# Redesigning a minibinder against an RBR-type E3 ubiquitin transferase

The target is a stretch of a mammalian RBR-type E3 ubiquitin transferase, an enzyme that attaches ubiquitin to other proteins. The binding site combines a helical surface, rich in hydrophobic side chains, with neighbouring strands and loops.

Target sequence: MLTAISCILPMALVSHSVAKLILVNFHWQVAEILDRYKSNSAQLLVEARVQPNPLKHVPTAHPPHHCAVCMQFVRKENLLSLACQHQFCRSCWEQHCSVLVKDGVGVGVSCMAQDCPLRTPEDFVFPLLPNEELRDKYRRYLFRDYVESHYQLQLCPGADCPMVIQVQEPRARRVQCNRCNEVFW

The starting binder, 69 residues long: GRSFDDIFLEFLPRNFGEEEDDGEIVPIPWRDASELLDIAIEIILRNDGDREASRREMEEAIREFARNR

Structure prediction before any mutation:
């Protein structure tokens, strides 16, 4: 009875960025996440693509001090990796994250290594983005993921409209956004 | 047994928008909702996943956020 409690990392030690990865991976189903965490927090982190599966993890095969994407010699302090330890230079990470965020991939930006399932947490991605506009796109895509998981919420379809609509009733009604005057259901 | 979503969604329209008498849908800025979502995540983490303690703290946080808009 006590072994599950003694093996569980306290949730207060889970970073906000890691929590978002877990939430996205499990479609914001907090009750299920909490139950899984209490049963086996280490396994939850593997399933959420935060930590590598120790039984399946393949270490990097490229030479030390080199980025596996650009193959340039890079000082060790300028190589970045997730828990999988697939190392790439900051410049390659910056381009990878920026291109994907521009293309609408927010919280789903993954490790650049082939067949690596790990996903980048927010506190890894934000310093790599070149400007606040891209950070805002990332934030909006994360919030869109929450909205798409909840029938009660809809983002206003108006171009560049900042509004989200919360439906008070499950019945569909014609609505008009009070900001951009867009009409939708 | 209420979910995180029940807590979050229950208080969102009451503190940000004007409700019409007929229960009209009220738009909310997504940035405000997103900031509250971040606060809710932090509250749950701080309370080690305790949903009732998190509910109480979230109710206070939403009222404070609405006062400062």
């Amino acid at each position: 009875m006590l072994t599950a409690i003694s093996c569980i990392l306290p949730m207060a030690l889970v970073s906000h960025s890691v929590a978002k990865l877990i939430l996205v991976n499990f479609h914001w189903q907090v009750a299920e996440i909490l139950d899984r965490y209490k049963s086996n927090s280490a396994q939850l982190l593997v399933e959420a693509r935060v930590q590598p599966n120790p039984l399946k993890h393949v270490p990097t095969a490229h030479p030390p001090h080199h980025c596996a994407v650009c193959m340039q010699f890079v000082r060790k302090e300028n190589l970045l990796s997730l828990a999988c330890q697939h190392q790439f230079c900051r410049s390659c990470w910056e381009q990878h994250c920026s291109v994907l965020v521009k293309d609408g991939v927010g919280v789903g930006v993954s490790c650049m290594a082939q067949d690596c399932p790990l996903r980048t947490p927010e506190d890894f991605v934000f310093p790599l983005l070149p400007n606040e506009e891209l950070r805002d796109k990332y934030r909006r895509y994360l919030f869109r993921d929450y909205v798409e998981s909840h029938y009660q919420l809809q983002l206003c379809p108006g171009a560049d409209c900042p509004m989200v609509i919360q439906v008070q009733e499950p019945r569909a009604r014609r609505v008009q956004c009070n900001r951009c005057n867009e009409v939708f259901w | 047994g209420r979910s995180f979503d029940d807590i979050f969604l229950e208080f969102l329209p009451r503190n940000f928008g004007e409700e019409e008498d007929d229960g009209e849908i009220v738009p909310i800025p997504w940035r405000d909702a997103s900031e509250l979502l971040d606060i809710a995540i932090e509250i749950i983490l701080r309370n080690d996943g305790d949903r009732e303690a998190s509910r109480r703290e979230m109710e206070e946080a939403i009222r404070e956020f609405a006062r400062n808009r």

All structures and outcomes here are computed, so each change in binding is a prediction rather than a measurement. Every design is made from the best one so far, the incumbent, and compared with it.

## L9H and G23N

What do polar replacements do here? L9, in the binder's first helix, rests against target Q152 and L153, while loop residue G23 grazes target Q168.

Predicted binding is unchanged, and neither substitution is kept. H9 hydrogen-bonds to target Y146 and trades Q152 for H150, perhaps an even exchange. N23 remains peripheral.

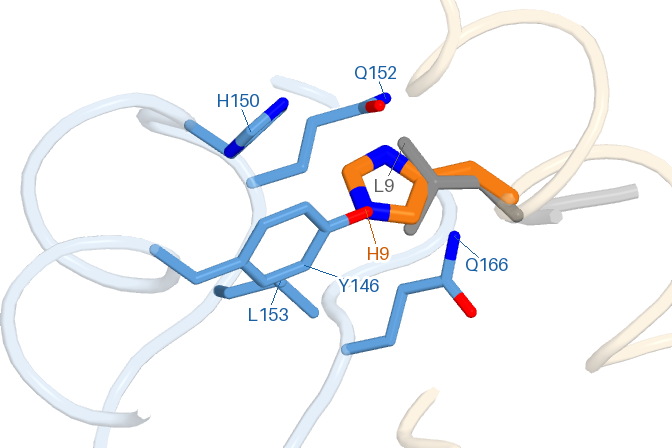
L9H beside target Y146, H150, Q152 and L153, with the old side chain gray, the new one orange and target residues blue. Dashes in these pictures mark polar contacts in a single prediction; the text counts only contacts that most of the models share.

## I28V and L45D

How does the binder respond to a shorter side chain and a new charge? Its strand residue I28 lies against target V164, and L45, in the second helix, meets target M11, V14 and A19.

Predicted binding is weaker, so the incumbent stays. V28 keeps its backbone hydrogen bond to V164 but loses the packing, and D45 retains only M11. A carboxylate probably suits that hydrophobic patch poorly, though either substitution could be responsible.

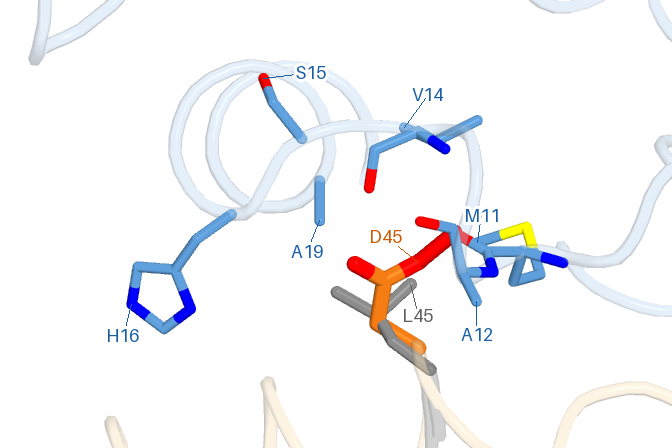
L45D near target M11, A12, V14 and A19.

## P27Q and I28Y

What if the binder's strand carries side chains that can hydrogen-bond? P27 contacts target M163, I165 and N178, while I28 pairs with target V164.

Predicted binding is improved, making this the incumbent. Q27 hydrogen-bonds to the target backbone at Q176 and N178. Y28 keeps V164 and adds packing and a hydrogen bond with target Q166. Together they plausibly anchor the strand more fully.

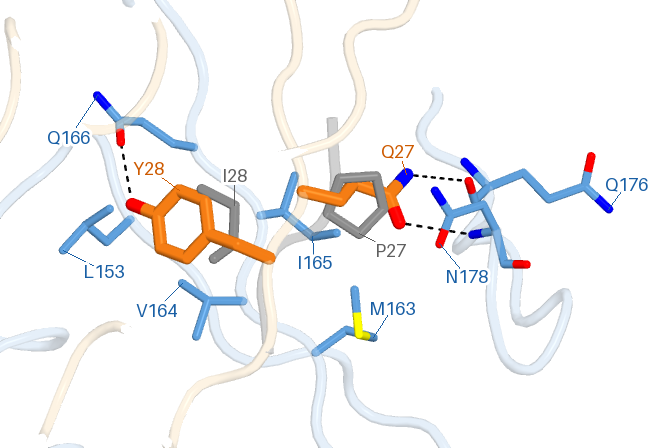
P27Q and I28Y along target V164, Q166, Q176 and N178.

## L37N and E42D

What follows from short polar residues in the second helix? Binder L37 sits against target W28 and Y146, and E42 hydrogen-bonds to target H16.

Predicted binding stays about level, and the incumbent holds. N37 keeps Y146 but loses W28, while D42 preserves the hydrogen bond. The leucine's contact with W28 appears dispensable here.

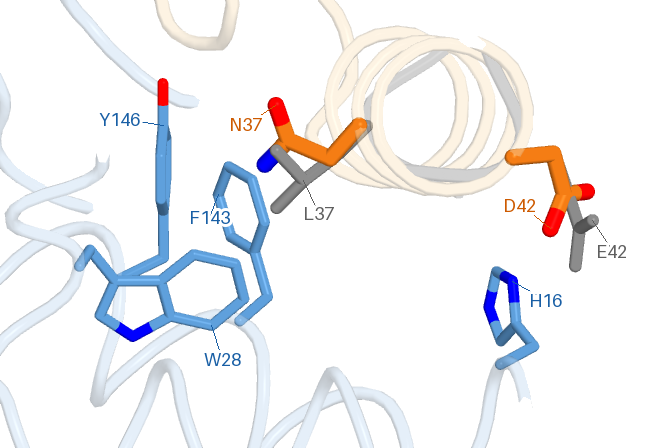
L37N and E42D with target H16, W28 and Y146.

## E24K and E42N

How much do these glutamates matter? Binder E24 makes a backbone hydrogen bond with target Q168 and a salt bridge with R173, while E42 engages target H16.

Predicted binding is essentially unchanged, so neither is adopted. K24 only brushes the target, and N42 keeps the H16 bond. The loop's salt bridge may be worth little, as is common where water competes.

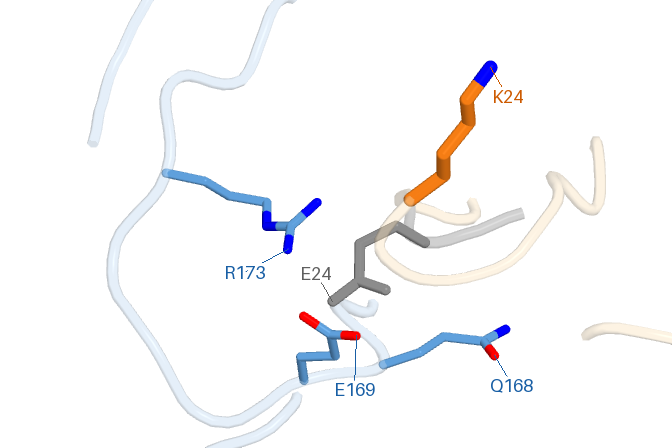
E24K near target Q168, E169 and R173.

## P13A and E20V

What happens at the interface's margin? P13, in the binder's first helix, leans on target Q166, and loop residue E20 skims target N178.

Predicted binding is stronger, and both substitutions carry forward. Neither new residue makes much contact, but binder E19 gains a backbone hydrogen bond to N178 and L9 regains target Q152, while Q27 loses target Q176. The benefit may be indirect, since alanine generally suits a helix better than proline.

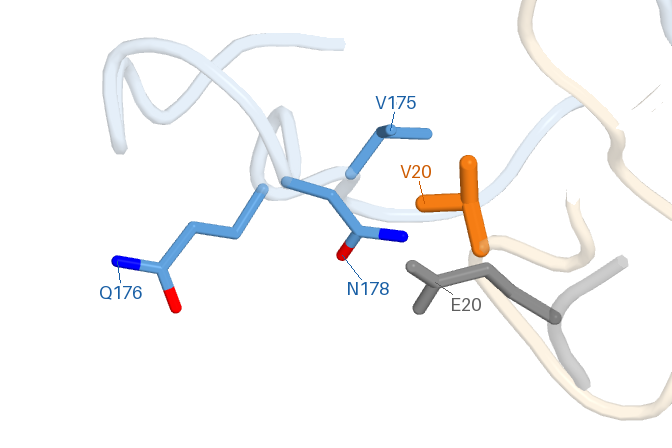
E20V beside target V175, Q176 and N178.

## E10D and E24Y

What does an aromatic ring do in the loop, alongside a shorter acid in the first helix? In the incumbent, E10 and E24 make only glancing contact around target Q166.

By the model, this design is about as likely to bind, and it is set aside. Y24 settles against target E169 and R173, while D10 stays marginal. Extra packing at this edge seems to add little.

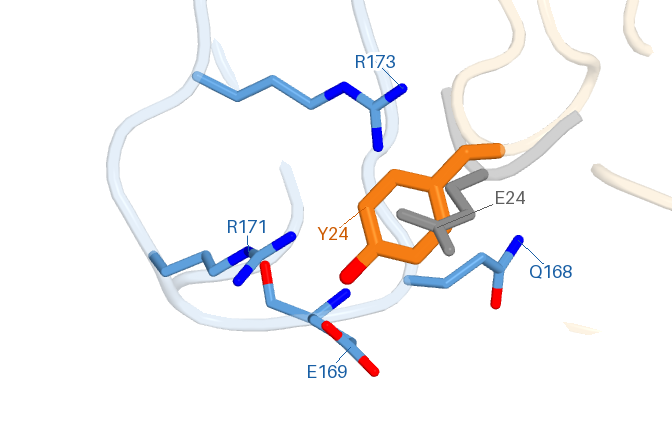
E24Y near target Q168, E169 and R173.

## L12Y and L37Q

What comes of replacing two helical leucines? Binder L12 hardly reaches target Q166, whereas L37 lies against target W28 and Y146.

Predicted binding is far weaker, and the incumbent remains. The contacts do not explain this: Q37 keeps both partners and adds target F143, and Y12 stays peripheral. Since polar N37 is tolerated, the ring at 12 may be disturbing the binder's own fold, but that substitution is not isolated.

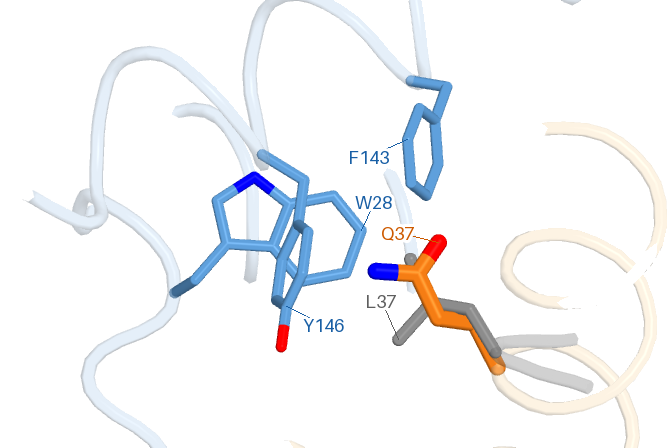
L37Q among target W28, F143 and Y146.

## L9M and E24L

How do methionine and leucine fare at these positions? Binder L9 contacts target Q152, L153 and Q166, while E24 sits loosely by target Q168.

There is no appreciable change in predicted binding, and neither is retained. M9 adds target H150, and L24 meets target E169 and bonds through its backbone to Q168. Methionine seems a comparable hydrophobic filler at position 9.

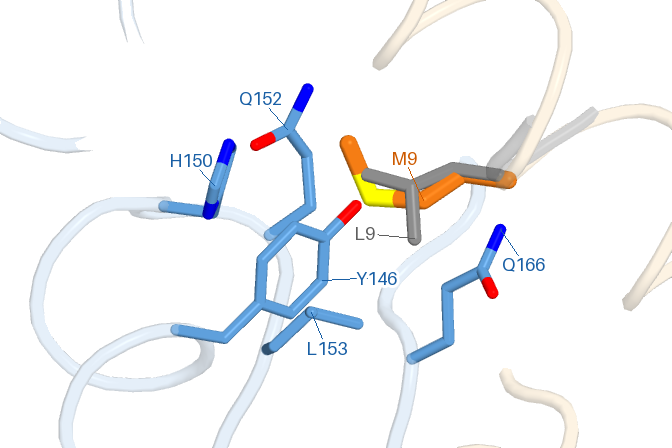
L9M with target H150, Q152, L153 and Q166.

## F4Y and E19H

What do an added hydroxyl and a loop histidine change? Binder F4 touches target V30, and the backbone of E19 hydrogen-bonds to target N178.

Predicted binding is unchanged, as is the incumbent. Y4 reaches target L34 as well as V30. H19 has no lasting contact, but binder E18 now bonds to N178, possibly compensating.

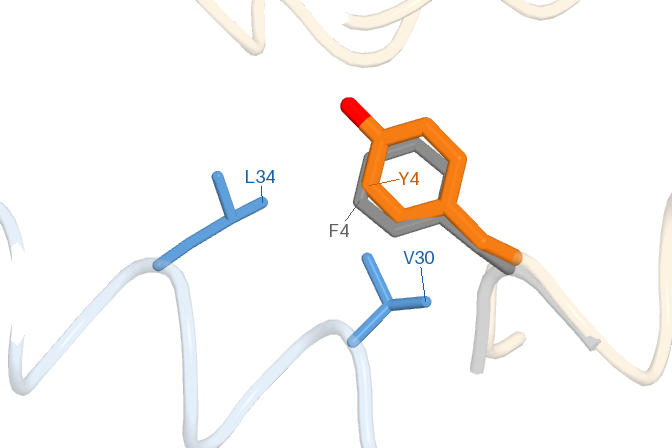
F4Y beside target V30 and L34.

## Y28F and I41S

What if one position loses a hydroxyl and another gains one? Binder Y28 hydrogen-bonds to target Q166, and I41 nestles among target H16, K20 and L23.

The design is about equally likely to bind, by the model, and is not kept. F28 still lies against target V164 and Q166, suggesting that the ring matters more than its hydroxyl. S41 exchanges packing for a hydrogen bond to H16.

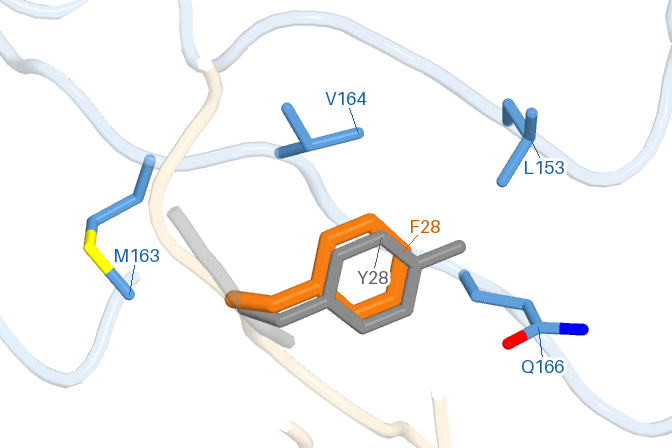
Y28F next to target V164 and Q166.

## D6L and E24A

What is the effect of making two acids nonpolar? Binder D6 hydrogen-bonds to target Q152, while E24 grazes target Q166 through Q168.

Predicted binding holds steady, leaving the incumbent in place. L6 loses the hydrogen bond, and A24 makes backbone bonds with target Q168 and E169. These changes may offset each other.

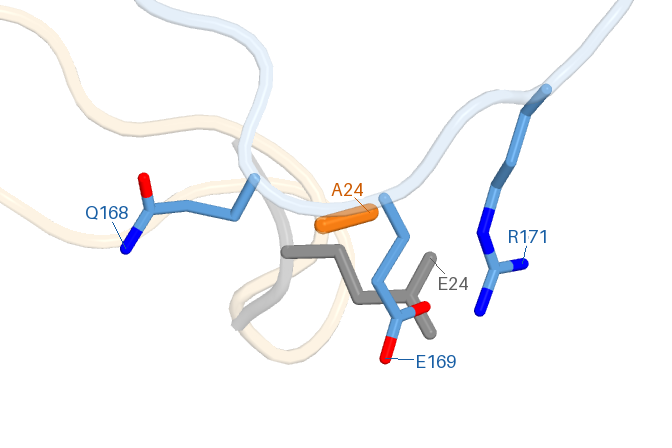
E24A near target Q168, E169 and R171.

## D5E and Y28H

How do a longer acid and a smaller ring behave? Binder D5 hydrogen-bonds to target Y146 and H150, and Y28 covers target V164 and Q166.

Predicted binding is reduced, and both are dropped. E5 touches target V30 and H150 without the hydrogen bonds. H28 still bonds to Q166 but no longer packs against it. Excess length at 5, lost ring surface at 28, or both could account for the drop.

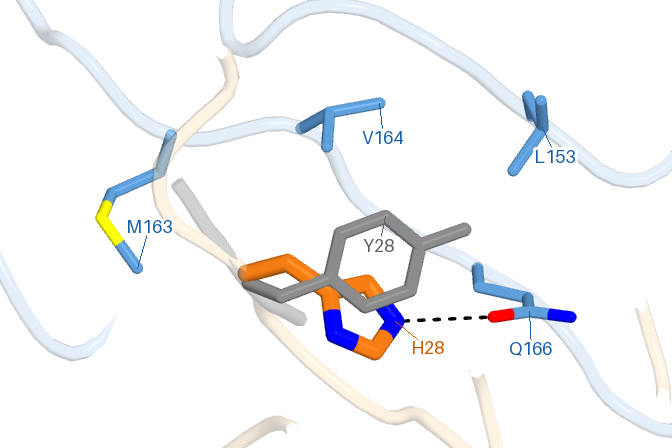
Y28H beside target V164 and Q166.

## E10M and L45V

What about methionine at 10 and a smaller hydrophobic residue at 45? Binder E10 brushes target Q166, and L45 contacts target M11, V14 and A19.

Predicted binding is much the same, so the incumbent continues. M10 finds no stable partner, and V45 meets target M11 and A12. Compared with the aspartate design, this hints that nonpolar character matters more than size at 45.

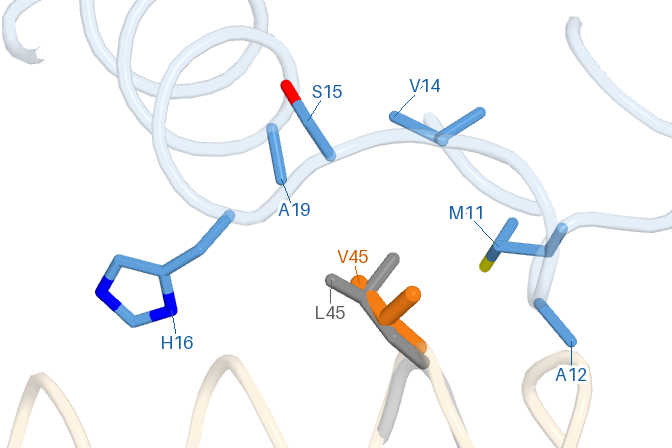
L45V near target M11, A12, V14 and A19.

## P29D and D48N

What happens when the strand gains a charge and a loop loses one? Binder P29 rests on target M163, and D48 hydrogen-bonds to the backbone of target M11.

The pair leaves predicted binding unchanged and is not carried forward. D29 shifts to target P162, while N48 touches M11 without the bond. Neither original contact appears decisive.

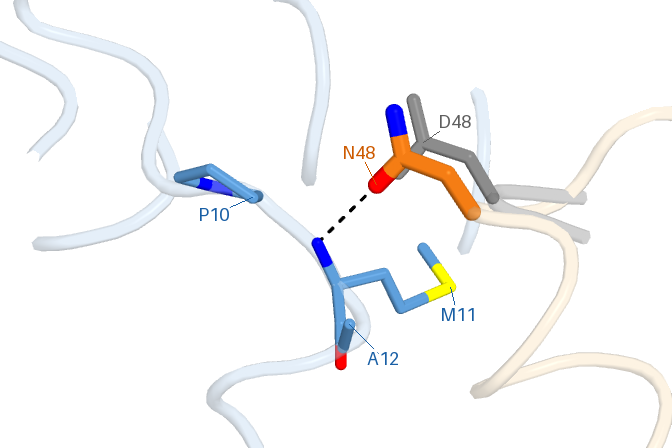
D48N beside target P10, M11 and A12.

## L12F and L37Y

What if both leucines become aromatic? Binder L12 lies just within reach of target Q166, and L37 contacts target W28 and Y146.

By the model, this design is less likely to bind, and it is discarded. Y37 keeps both partners and F12 makes little contact, but binder F8 loses target Y146. Crowding is plausible, and a ring at 12 is a feature shared with the L12Y design.

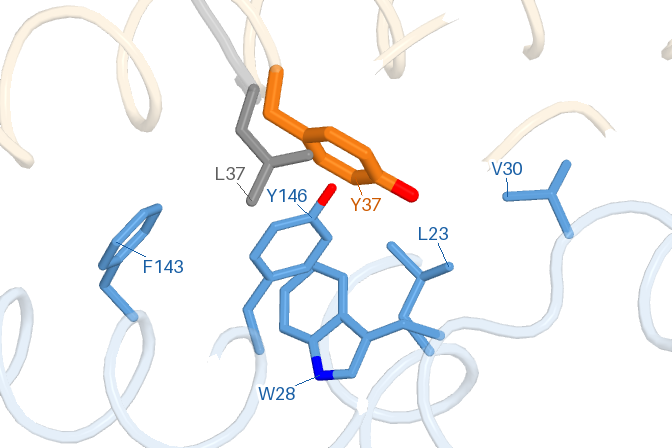
L37Y among target W28, F143 and Y146.

## D5S and E42Q

How do neutral polar residues compare with these acids? Binder D5 hydrogen-bonds to target Y146 and H150, and E42 to target H16.

Predicted binding is stronger, giving a new incumbent. S5 preserves the aspartate's bonds, while Q42 touches H16 without a hydrogen bond. The contacts show no obvious gain, but neutral groups may shed water more cheaply. The level result with E42N points tentatively toward S5.

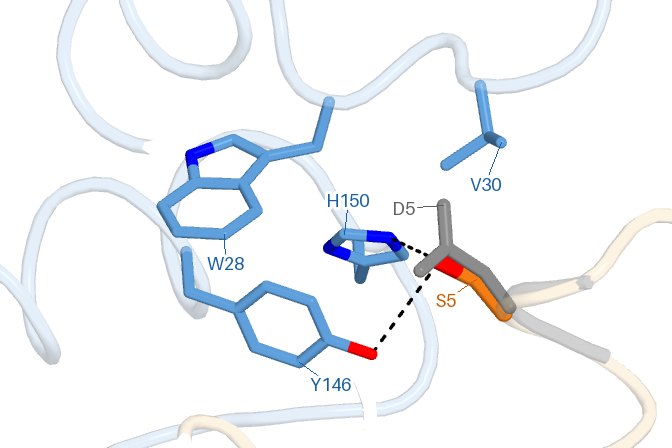
D5S with target V30, Y146 and H150.

## Y28W and R31Q

What do a larger ring and a neutralized arginine bring? Binder Y28 contacts target V164 and Q166, and R31 forms a salt bridge with target D136.

Predicted binding is weaker, so the incumbent stands. The binder's new tryptophan reaches target F143 and L153 but loses packing against Q166, and Q31 gives up the salt bridge. Either loss might outweigh the added contacts.

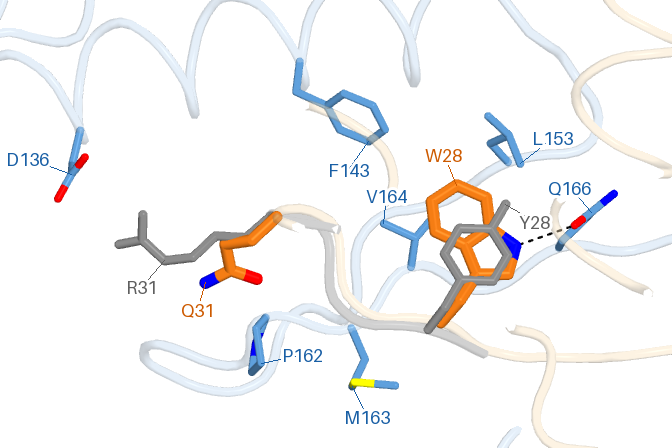
Y28W and R31Q with target D136, F143, L153 and Q166.

## The resulting design: D5S, P13A, E20V, P27Q, I28Y and E42Q

The best design overall carries these six substitutions. Its predicted binding is far stronger than the starting binder's, and its interface is modelled with confidence.

Final sequence: GRSFSDIFLEFLARNFGEEVDDGEIVQYPWRDASELLDIAIQIILRNDGDREASRREMEEAIREFARNR

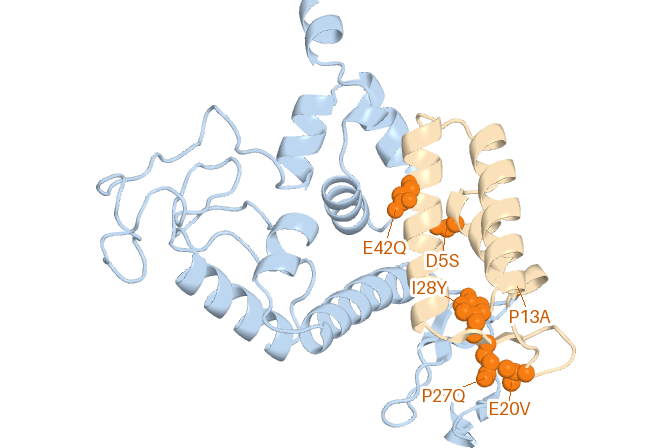
The whole final complex, with the target pale blue, the binder pale orange and side chains that differ from the start as orange spheres.

## What this target wants from a binder

The predictions favor a binder strand whose backbone pairs with target V164 and Q166, with glutamine at 27 reaching target N178 and tyrosine or phenylalanine at 28. In the first helix, they favor a short hydrogen-bonding residue at 5, such as serine, facing target Y146 and H150. Alanine at 13, valine at 20 and glutamine at 42 each belong to a favored pair.

Binder F4, F8, L9, W30, L37, I41 and L45 supply the modelled hydrophobic contacts, and R31 and D38 form salt bridges with target D136 and K20. Binder F8, W30 and D38 are never varied, so their importance is inferred from structure alone. Positions 9, 37 and 41 each tolerate a polar replacement, and loop position 24 accepts widely different side chains.

The predictions disfavor designs with an aromatic residue at 12 alongside glutamine or tyrosine at 37. They also disfavor valine, histidine or tryptophan at 28, paired respectively with aspartate at 45, glutamate at 5 or loss of arginine at 31. Because the substitutions come in pairs, these cautions apply most firmly to the combinations.